# Mutations in a minibinder against a Trypanosoma MPN domain-containing protein

The surface covered by the binder combined two kinds of chemistry: a patch of neighbouring phenylalanines, and a group of loops bearing proline, threonine and charged side chains. It belonged to an MPN domain-containing protein from Trypanosoma, possibly represented here by a single domain. All structures and binding changes below were predicted by computation, not observed experimentally.

Target sequence: MSSSSTPSVVSSVEAHAKALLHCQKYPTQAVSGFLIGKRLTESGASDSVFVADAVPLFHTIMMTHPHPMLSVAYAQVSSYARTKGLVLLGYYVANERAGDSGISPLTTNVLRMLHDKVSTGHNPLLWTIVGANRAEGVDVRPSYYMGGKNYLPAPELTFGRWNSDTLSCEAITSNTEAVEVFENAVDAFKQFQLVDFEDHLERVQLNYLEQTVQV

Starting binder sequence: MSEEERKLKELAKEIQDANEPLVAEINELEDKEGVDELMAEAKEVAKEISDLLENLLKGEISIDEAKEIYEGLEKDNDEVIRKIEEALNR

The two are predicted to dock like this:
Amino acid sequence: MSSSSTPSVVSSVEAHAKALLHCQKYPTQAVSGFLIGKRLTESGASDSVFVADAVPLFHTIMMTHPHPMLSVAYAQVSSYARTKGLVLLGYYVANERAGDSGISPLTTNVLRMLHDKVSTGHNPLLWTIVGANRAEGVDVRPSYYMGGKNYLPAPELTFGRWNSDTLSCEAITSNTEAVEVFENAVDAFKQFQLVDFEDHLERVQLNYLEQTVQV
Amino acid sequence: MSEEERKLKELAKEIQDANEPLVAEINELEDKEGVDELMAEAKEVAKEISDLLENLLKGEISIDEAKEIYEGLEKDNDEVIRKIEEALNR
Repeated sequence: MSSSSTPSVVSSVEAHAKALLHCQKYPTQAVSGFLIGKRLTESGASDSVFVADAVPLFHTIMMTHPHPMLSVAYAQVSSYARTKGLVLLGYYVANERAGDSGISPLTTNVLRMLHDKVSTGHNPLLWTIVGANRAEGVDVRPSYYMGGKNYLPAPELTFGRWNSDTLSCEAITSNTEAVEVFENAVDAFKQFQLVDFEDHLERVQLNYLEQTVQV
Repeated sequence: MSEEERKLKELAKEIQDANEPLVAEINELEDKEGVDELMAEAKEVAKEISDLLENLLKGEISIDEAKEIYEGLEKDNDEVIRKIEEALNR
């Protein structure tokens, strides 16, 4: 079988823009969050996925261990995803330094936790956000956590939307259009409306789960 | 759009545009050794500008208040950029 035609990652423009806006809100800090969506292939053969949404979690990443409340975030996000007919697919991280494509031991610890909790036969998705601004450009690098310290790079993101009438994913948005959605949201200052789980912990009435960043 | 909404958007854009070069300078400084104090100073200025912008957009301060605060932060921004460029050009 052509395993070089590796599992694709199709993203909604909303999920992509939201993860990038999280970086825009905290441009000199590391940020992270969860990815939720649908699996497009049967388990065990391929990990092709549609990322429907990103759920911002942290903008203060600890240097020595994952956030103490990570398991609470996992439970809340998993429950929220299920109400939308979605599942938790993985995690996104932007390192403090733009251009840094490294995967830290702390990130690997999170992916290991997800690997233990995600359905058997599926590898967690990681988005490493390497560029998230106009000056550096947009650069989101998907990979799959394979266990241990091993990651399998995935093909460059493609963009589309879920069609509930046909119960299928339509790949209808170019990379240029996806970047424009993000840039328009920045021009509208949508990053300042974005709420993450850390914000929710400080003010529990803030909703970090259901929010929109499109203009 | 009301005149006040237009003025707010224009000021917010000005502040946001000023912050982008500082963030870029901070990123270039992160590889250099011996700059911890300058890095902390630069990140604090960037955070203050970002906080100002957020407070303006949420209506927690007036346009006039934001302009006054920004005048001081613009000077801080310029000074920090100058220091970073000295450290990088060396």

The 90-residue binder met the target with its first two helices. Binder A12, Q16, L53, E54 and L57 gathered around target F189 and F192, while binder V23, I26, E30, D31 and K43 faced target P27, T28, E96 and R97. Each trial mutated the best design so far, called the parent, and was compared with it.

## Trial 1. A12G/Q16R/Y70F

With A12G/Q16R/Y70F, predicted binding was reduced. In helix 1, A12 had rested against target F189, which glycine only grazed. R16 kept the glutamine's contact with F189 and added a salt bridge to target D187 and a hydrogen bond to the backbone of target V186. Position 70, in helix 3, had no lasting target contact either way. Glycine removes a methyl group and destabilizes helices, which may have outweighed the new polar contacts, but its effect was not isolated.

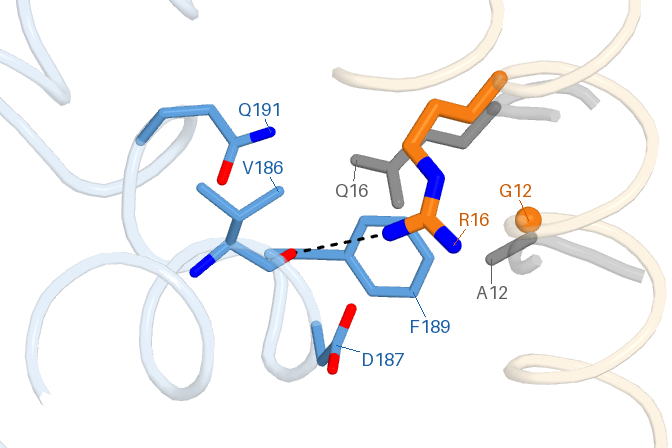
Q16R and A12G beside target V186, D187, F189 and Q191, with old side chains in gray, new ones in orange and target residues in blue. In every panel, a dashed line is a polar contact in that particular model; the discussion ignores those that don't recur across predictions.

## Trial 2. Q16M

Q16M was predicted to be neutral, and the parent was retained. Methionine lay against target F189 as glutamine had, suggesting that either long, flexible side chain could cover the ring. Elsewhere, binder L53 lost contact with F189, and binder K58 approached the similarly charged target K25.

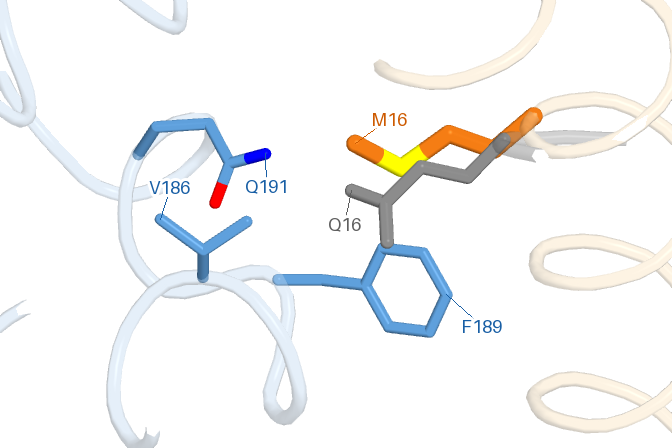
Q16M with target V186, F189 and Q191.

## Trial 3. K9R/V23I/I26S

The modelled interaction got weaker with K9R/V23I/I26S, all in helix 1. Neither lysine nor arginine at position 9 engaged the target steadily, and I23 preserved the valine's packing against target P27. Serine, however, lost the contact between I26 and target T28. That loss of nonpolar cover was a plausible cause, despite a new hydrogen bond from binder N27 to target E136.

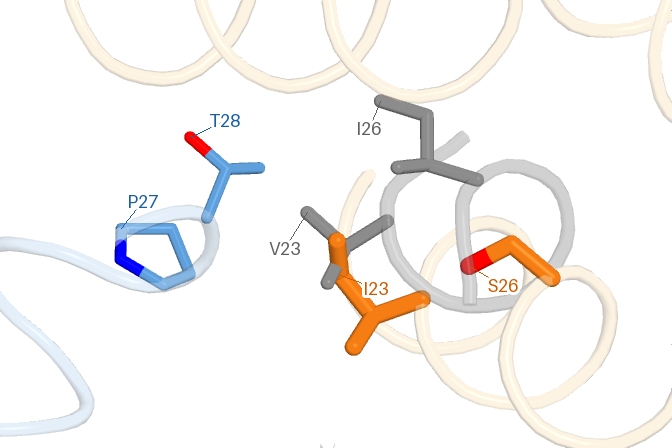
V23I and I26S with target P27 and T28.

## Trial 4. L57T

L57T was predicted to be strongly deleterious. In the parent, this helix 2 leucine touched both target F189 and F192; the variant could not be placed reliably on the target. Threonine is shorter, more polar and less suited to a helix, so it probably could not cover both rings.

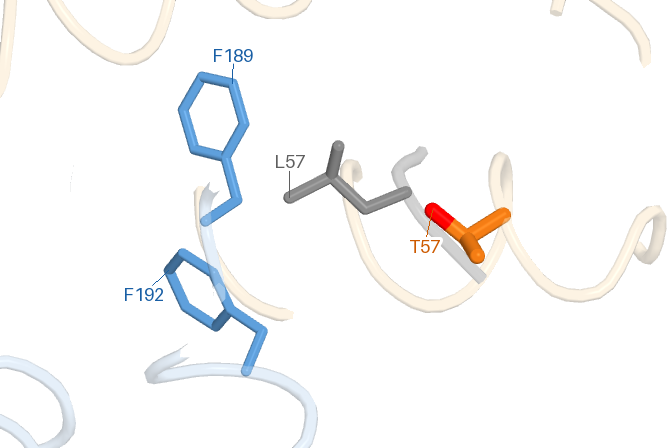
L57T, superimposed on the parent's pose, with target F189 and F192.

## Trial 5. A12Y

Predicted binding was much weaker with A12Y. The alanine had sat directly against target F189, and with tyrosine no dependable binding geometry emerged. The space probably accommodated a methyl group but not an aromatic ring.

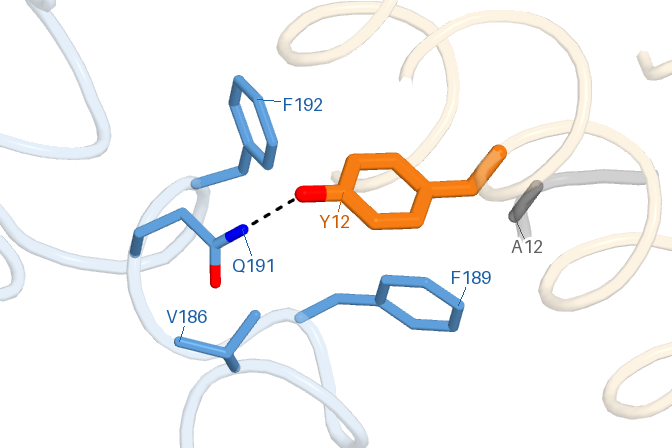
A12Y with target V186, F189, Q191 and F192.

## Trial 6. E54A

E54A greatly reduced predicted binding. Alanine still touched target F192 from helix 2, as glutamate had, while binder L53 lost contact with target F189. The same loss had accompanied the neutral Q16M, so the contacts did not explain an effect this large.

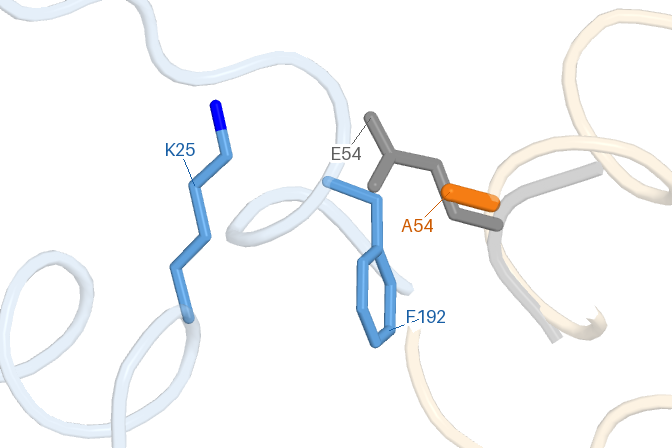
E54A with target K25 and F192.

## Trial 7. A12G/S50E/L53F

A12G/S50E/L53F made the modelled interaction far weaker and left the binder's position uncertain. In the parent, A12 met target F189, L53 met both phenylalanines, and S50 in helix 2 brushed target K25 and F192. Larger side chains at positions 50 and 53 may have crowded the patch while glycine loosened it, but their contributions could not be separated.

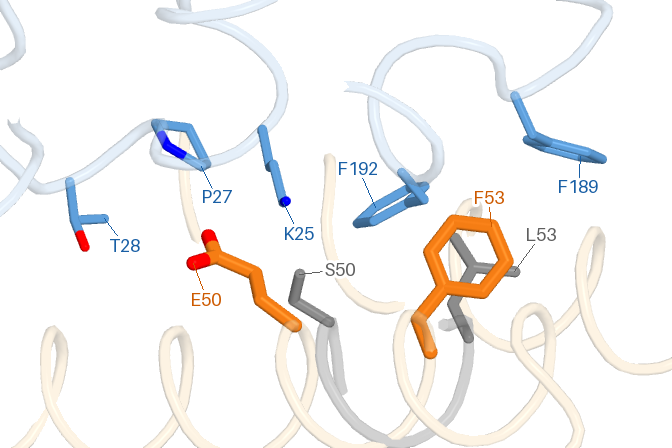
L53F and S50E with target K25, P27, T28, F189 and F192.

## Trial 8. D31E

Predicted binding was essentially unchanged by D31E, which was not carried forward. The aspartate in helix 1 had formed a salt bridge with target R97, whereas the longer glutamate made only marginal contact. Meanwhile, binder E30 gained a hydrogen bond to the backbone of target A98 and no longer lay near the negative charge of target E96. The salt bridge therefore seemed either dispensable or readily compensated.

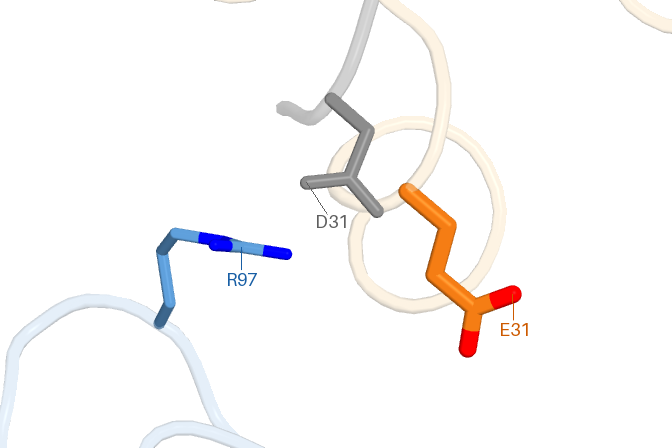
D31E with target R97.

## Trial 9. Q16M/I26K/L57M

Q16M/I26K/L57M was predicted to be highly deleterious. The original residues had contacted target F189, T28 and both phenylalanines, respectively, and the variant had no well-defined placement. Because Q16M alone had been neutral, suspicion fell on the charge introduced beside T28 or the more flexible side chain at position 57.

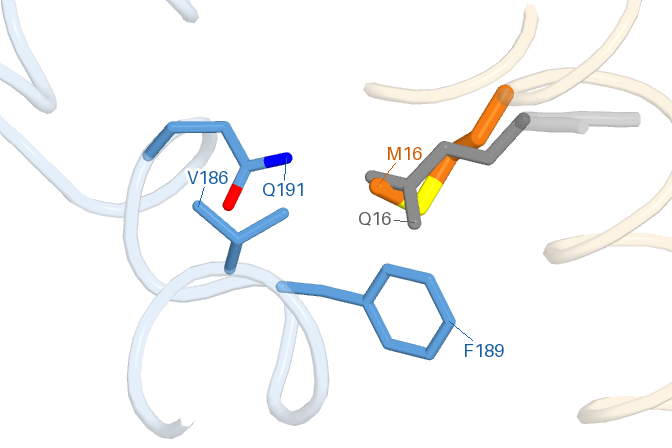
Q16M with target V186, F189 and Q191.

## Trial 10. L53H

With L53H, predicted binding fell sharply. Leucine had packed against target F189 and F192, but the histidine variant yielded no trustworthy complex. A rigid, polar ring was probably a poor substitute for an aliphatic side chain in this hydrophobic patch.

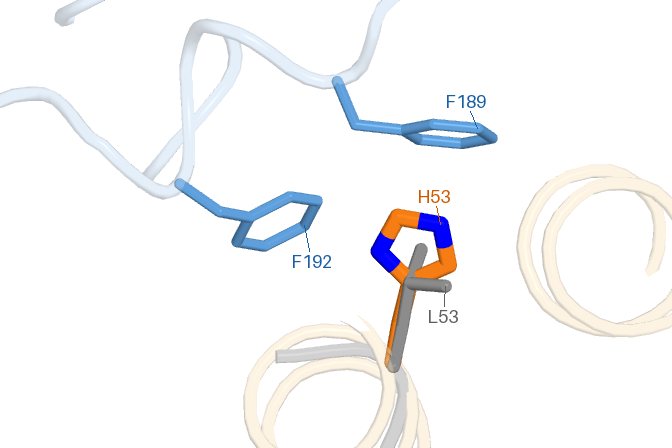
L53H, overlaid on the parent's pose, with target F189 and F192.

## Trial 11. L57E

L57E left predicted binding far weaker, and the model could not settle on a bound arrangement. Replacing the leucine against target F189 and F192 with a carboxylate would trade hydrophobic packing for a charge that is costly to bury. As with L57T, the site appeared to need nonpolar bulk.

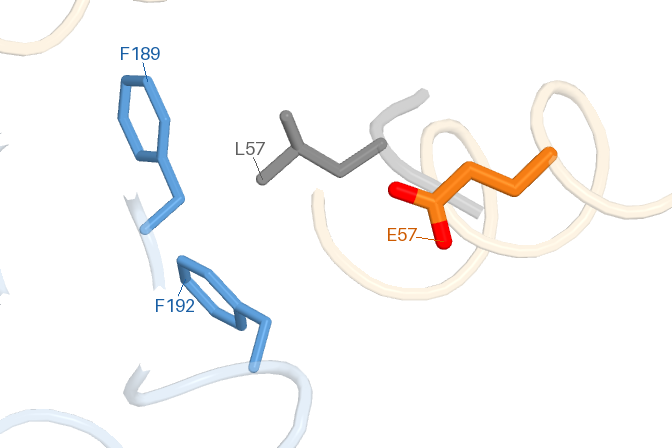
L57E, placed in the parent's pose, with target F189 and F192.

## Trial 12. K43E/L53N/L57E

The modelled interaction got much weaker with K43E/L53N/L57E, all in helix 2, and no reliable placement was found. K43 had touched target T28 and formed a salt bridge with target E96, which glutamate would be expected to repel. The other mutations put polar groups against the phenylalanines. Since L57E was severely deleterious alone, the result said little about its partners.

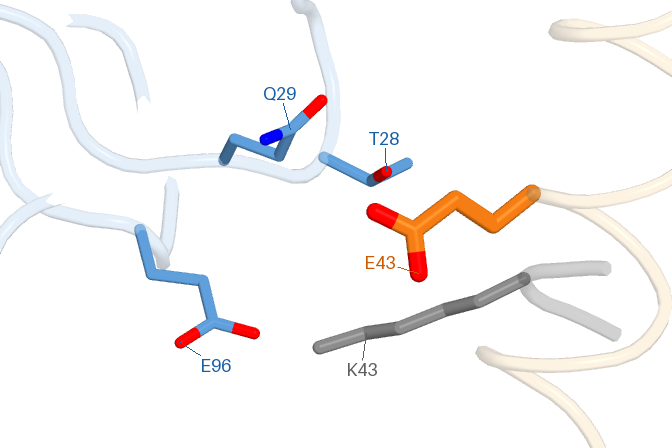
K43E, superimposed on the parent's pose, with target T28, Q29 and E96.

## Trial 13. I49L

I49L improved predicted binding, and this variant became the parent. Neither side chain at this helix 2 position made sustained target contact. Elsewhere, binder Q16 gained a hydrogen bond to target Q191, binder V23 touched target N133, and binder K13 no longer lay near the like charge of target R134. The benefit was presumably indirect, perhaps arising from leucine's greater helix propensity or altered packing within the binder.

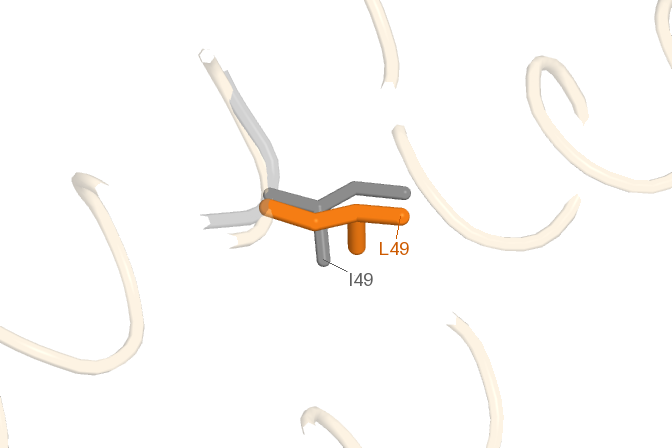
I49L, with no target residue near enough to be shown.

## Trial 14. Q16S/E20S/L53F

Q16S/E20S/L53F greatly reduced predicted binding relative to the new parent, leaving the complex poorly defined. Q16 had contacted target F189 and Q191, and E20 in helix 1 had formed a salt bridge with target R134; serines were probably too short to replace them. Phenylalanine may also have crowded the target rings that L53 had touched. L53F had now appeared in two strongly deleterious combinations, though never alone.

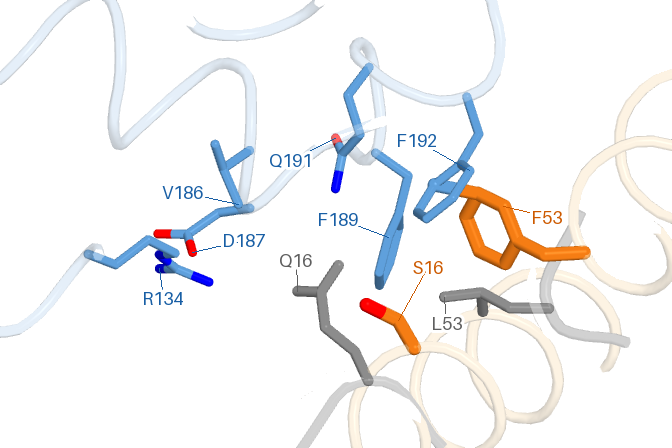
Q16S and L53F with target R134, V186, D187, F189, Q191 and F192.

## Trial 15. E30R/D31S/L53I

Predicted binding was stronger with E30R/D31S/L53I, and all three mutations were kept. E30 had lain against target R97. R30 retained that contact, added packing and a salt bridge with target E96, and donated hydrogen bonds to the backbones of target T28 and E96. S31 gave up the salt bridge to R97, and I53 touched target F192 but no longer F189.

Binder N27 also gained packing and a hydrogen bond with target A98, through its backbone, whereas binder Q16, V23 and K43 lost their contacts with target Q191, N133 and T28, respectively. Arginine's fit to the acidic side chain and backbone carbonyls offered a plausible explanation, although no variant tested E30R alone.

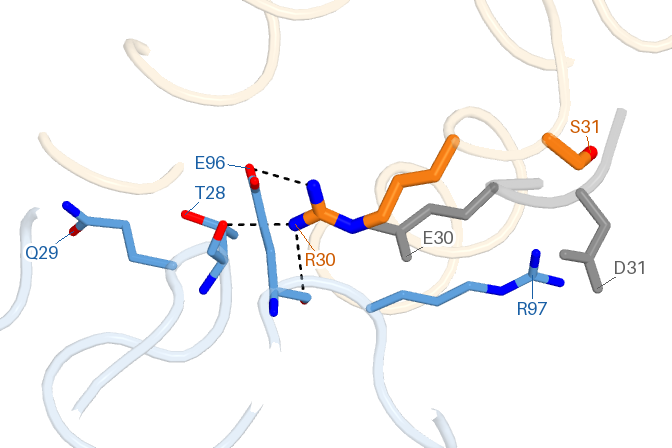
E30R and D31S with target T28, Q29, E96 and R97.

## The final design

The best design overall carried E30R/D31S/I49L/L53I. Its predicted binding was far stronger than that of the starting design, and its interface was modelled with confidence.

Final binder sequence: MSEEERKLKELAKEIQDANEPLVAEINELRSKEGVDELMAEAKEVAKELSDLIENLLKGEISIDEAKEIYEGLEKDNDEVIRKIEEALNR

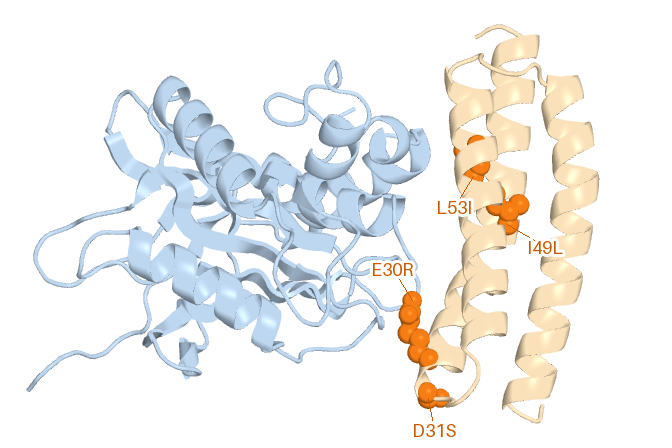
The final complex, with the target in pale blue, the binder in pale orange and side chains differing from the start as orange spheres.

## What the predictions favored

At target F189 and F192, the predictions favored closely fitted nonpolar contacts: alanine at binder position 12, leucine at 57, and leucine or isoleucine at 53. Position 16 accepted glutamine or methionine, and glutamate was preferred to alanine at 54. Bulk at 12 and polar or charged replacements at 53 and 57 were the clearest changes to avoid. Glycine at 12 and phenylalanine at 53 were disfavored only in combinations.

At the target loops, the best model kept binder V23 and I26 against target P27 and T28, binder N27 against target A98, and positive side chains at binder positions 30 and 43 beside target E96. It needed no acid at binder position 31. Away from direct target contact, the predictions favored leucine over isoleucine at binder position 49.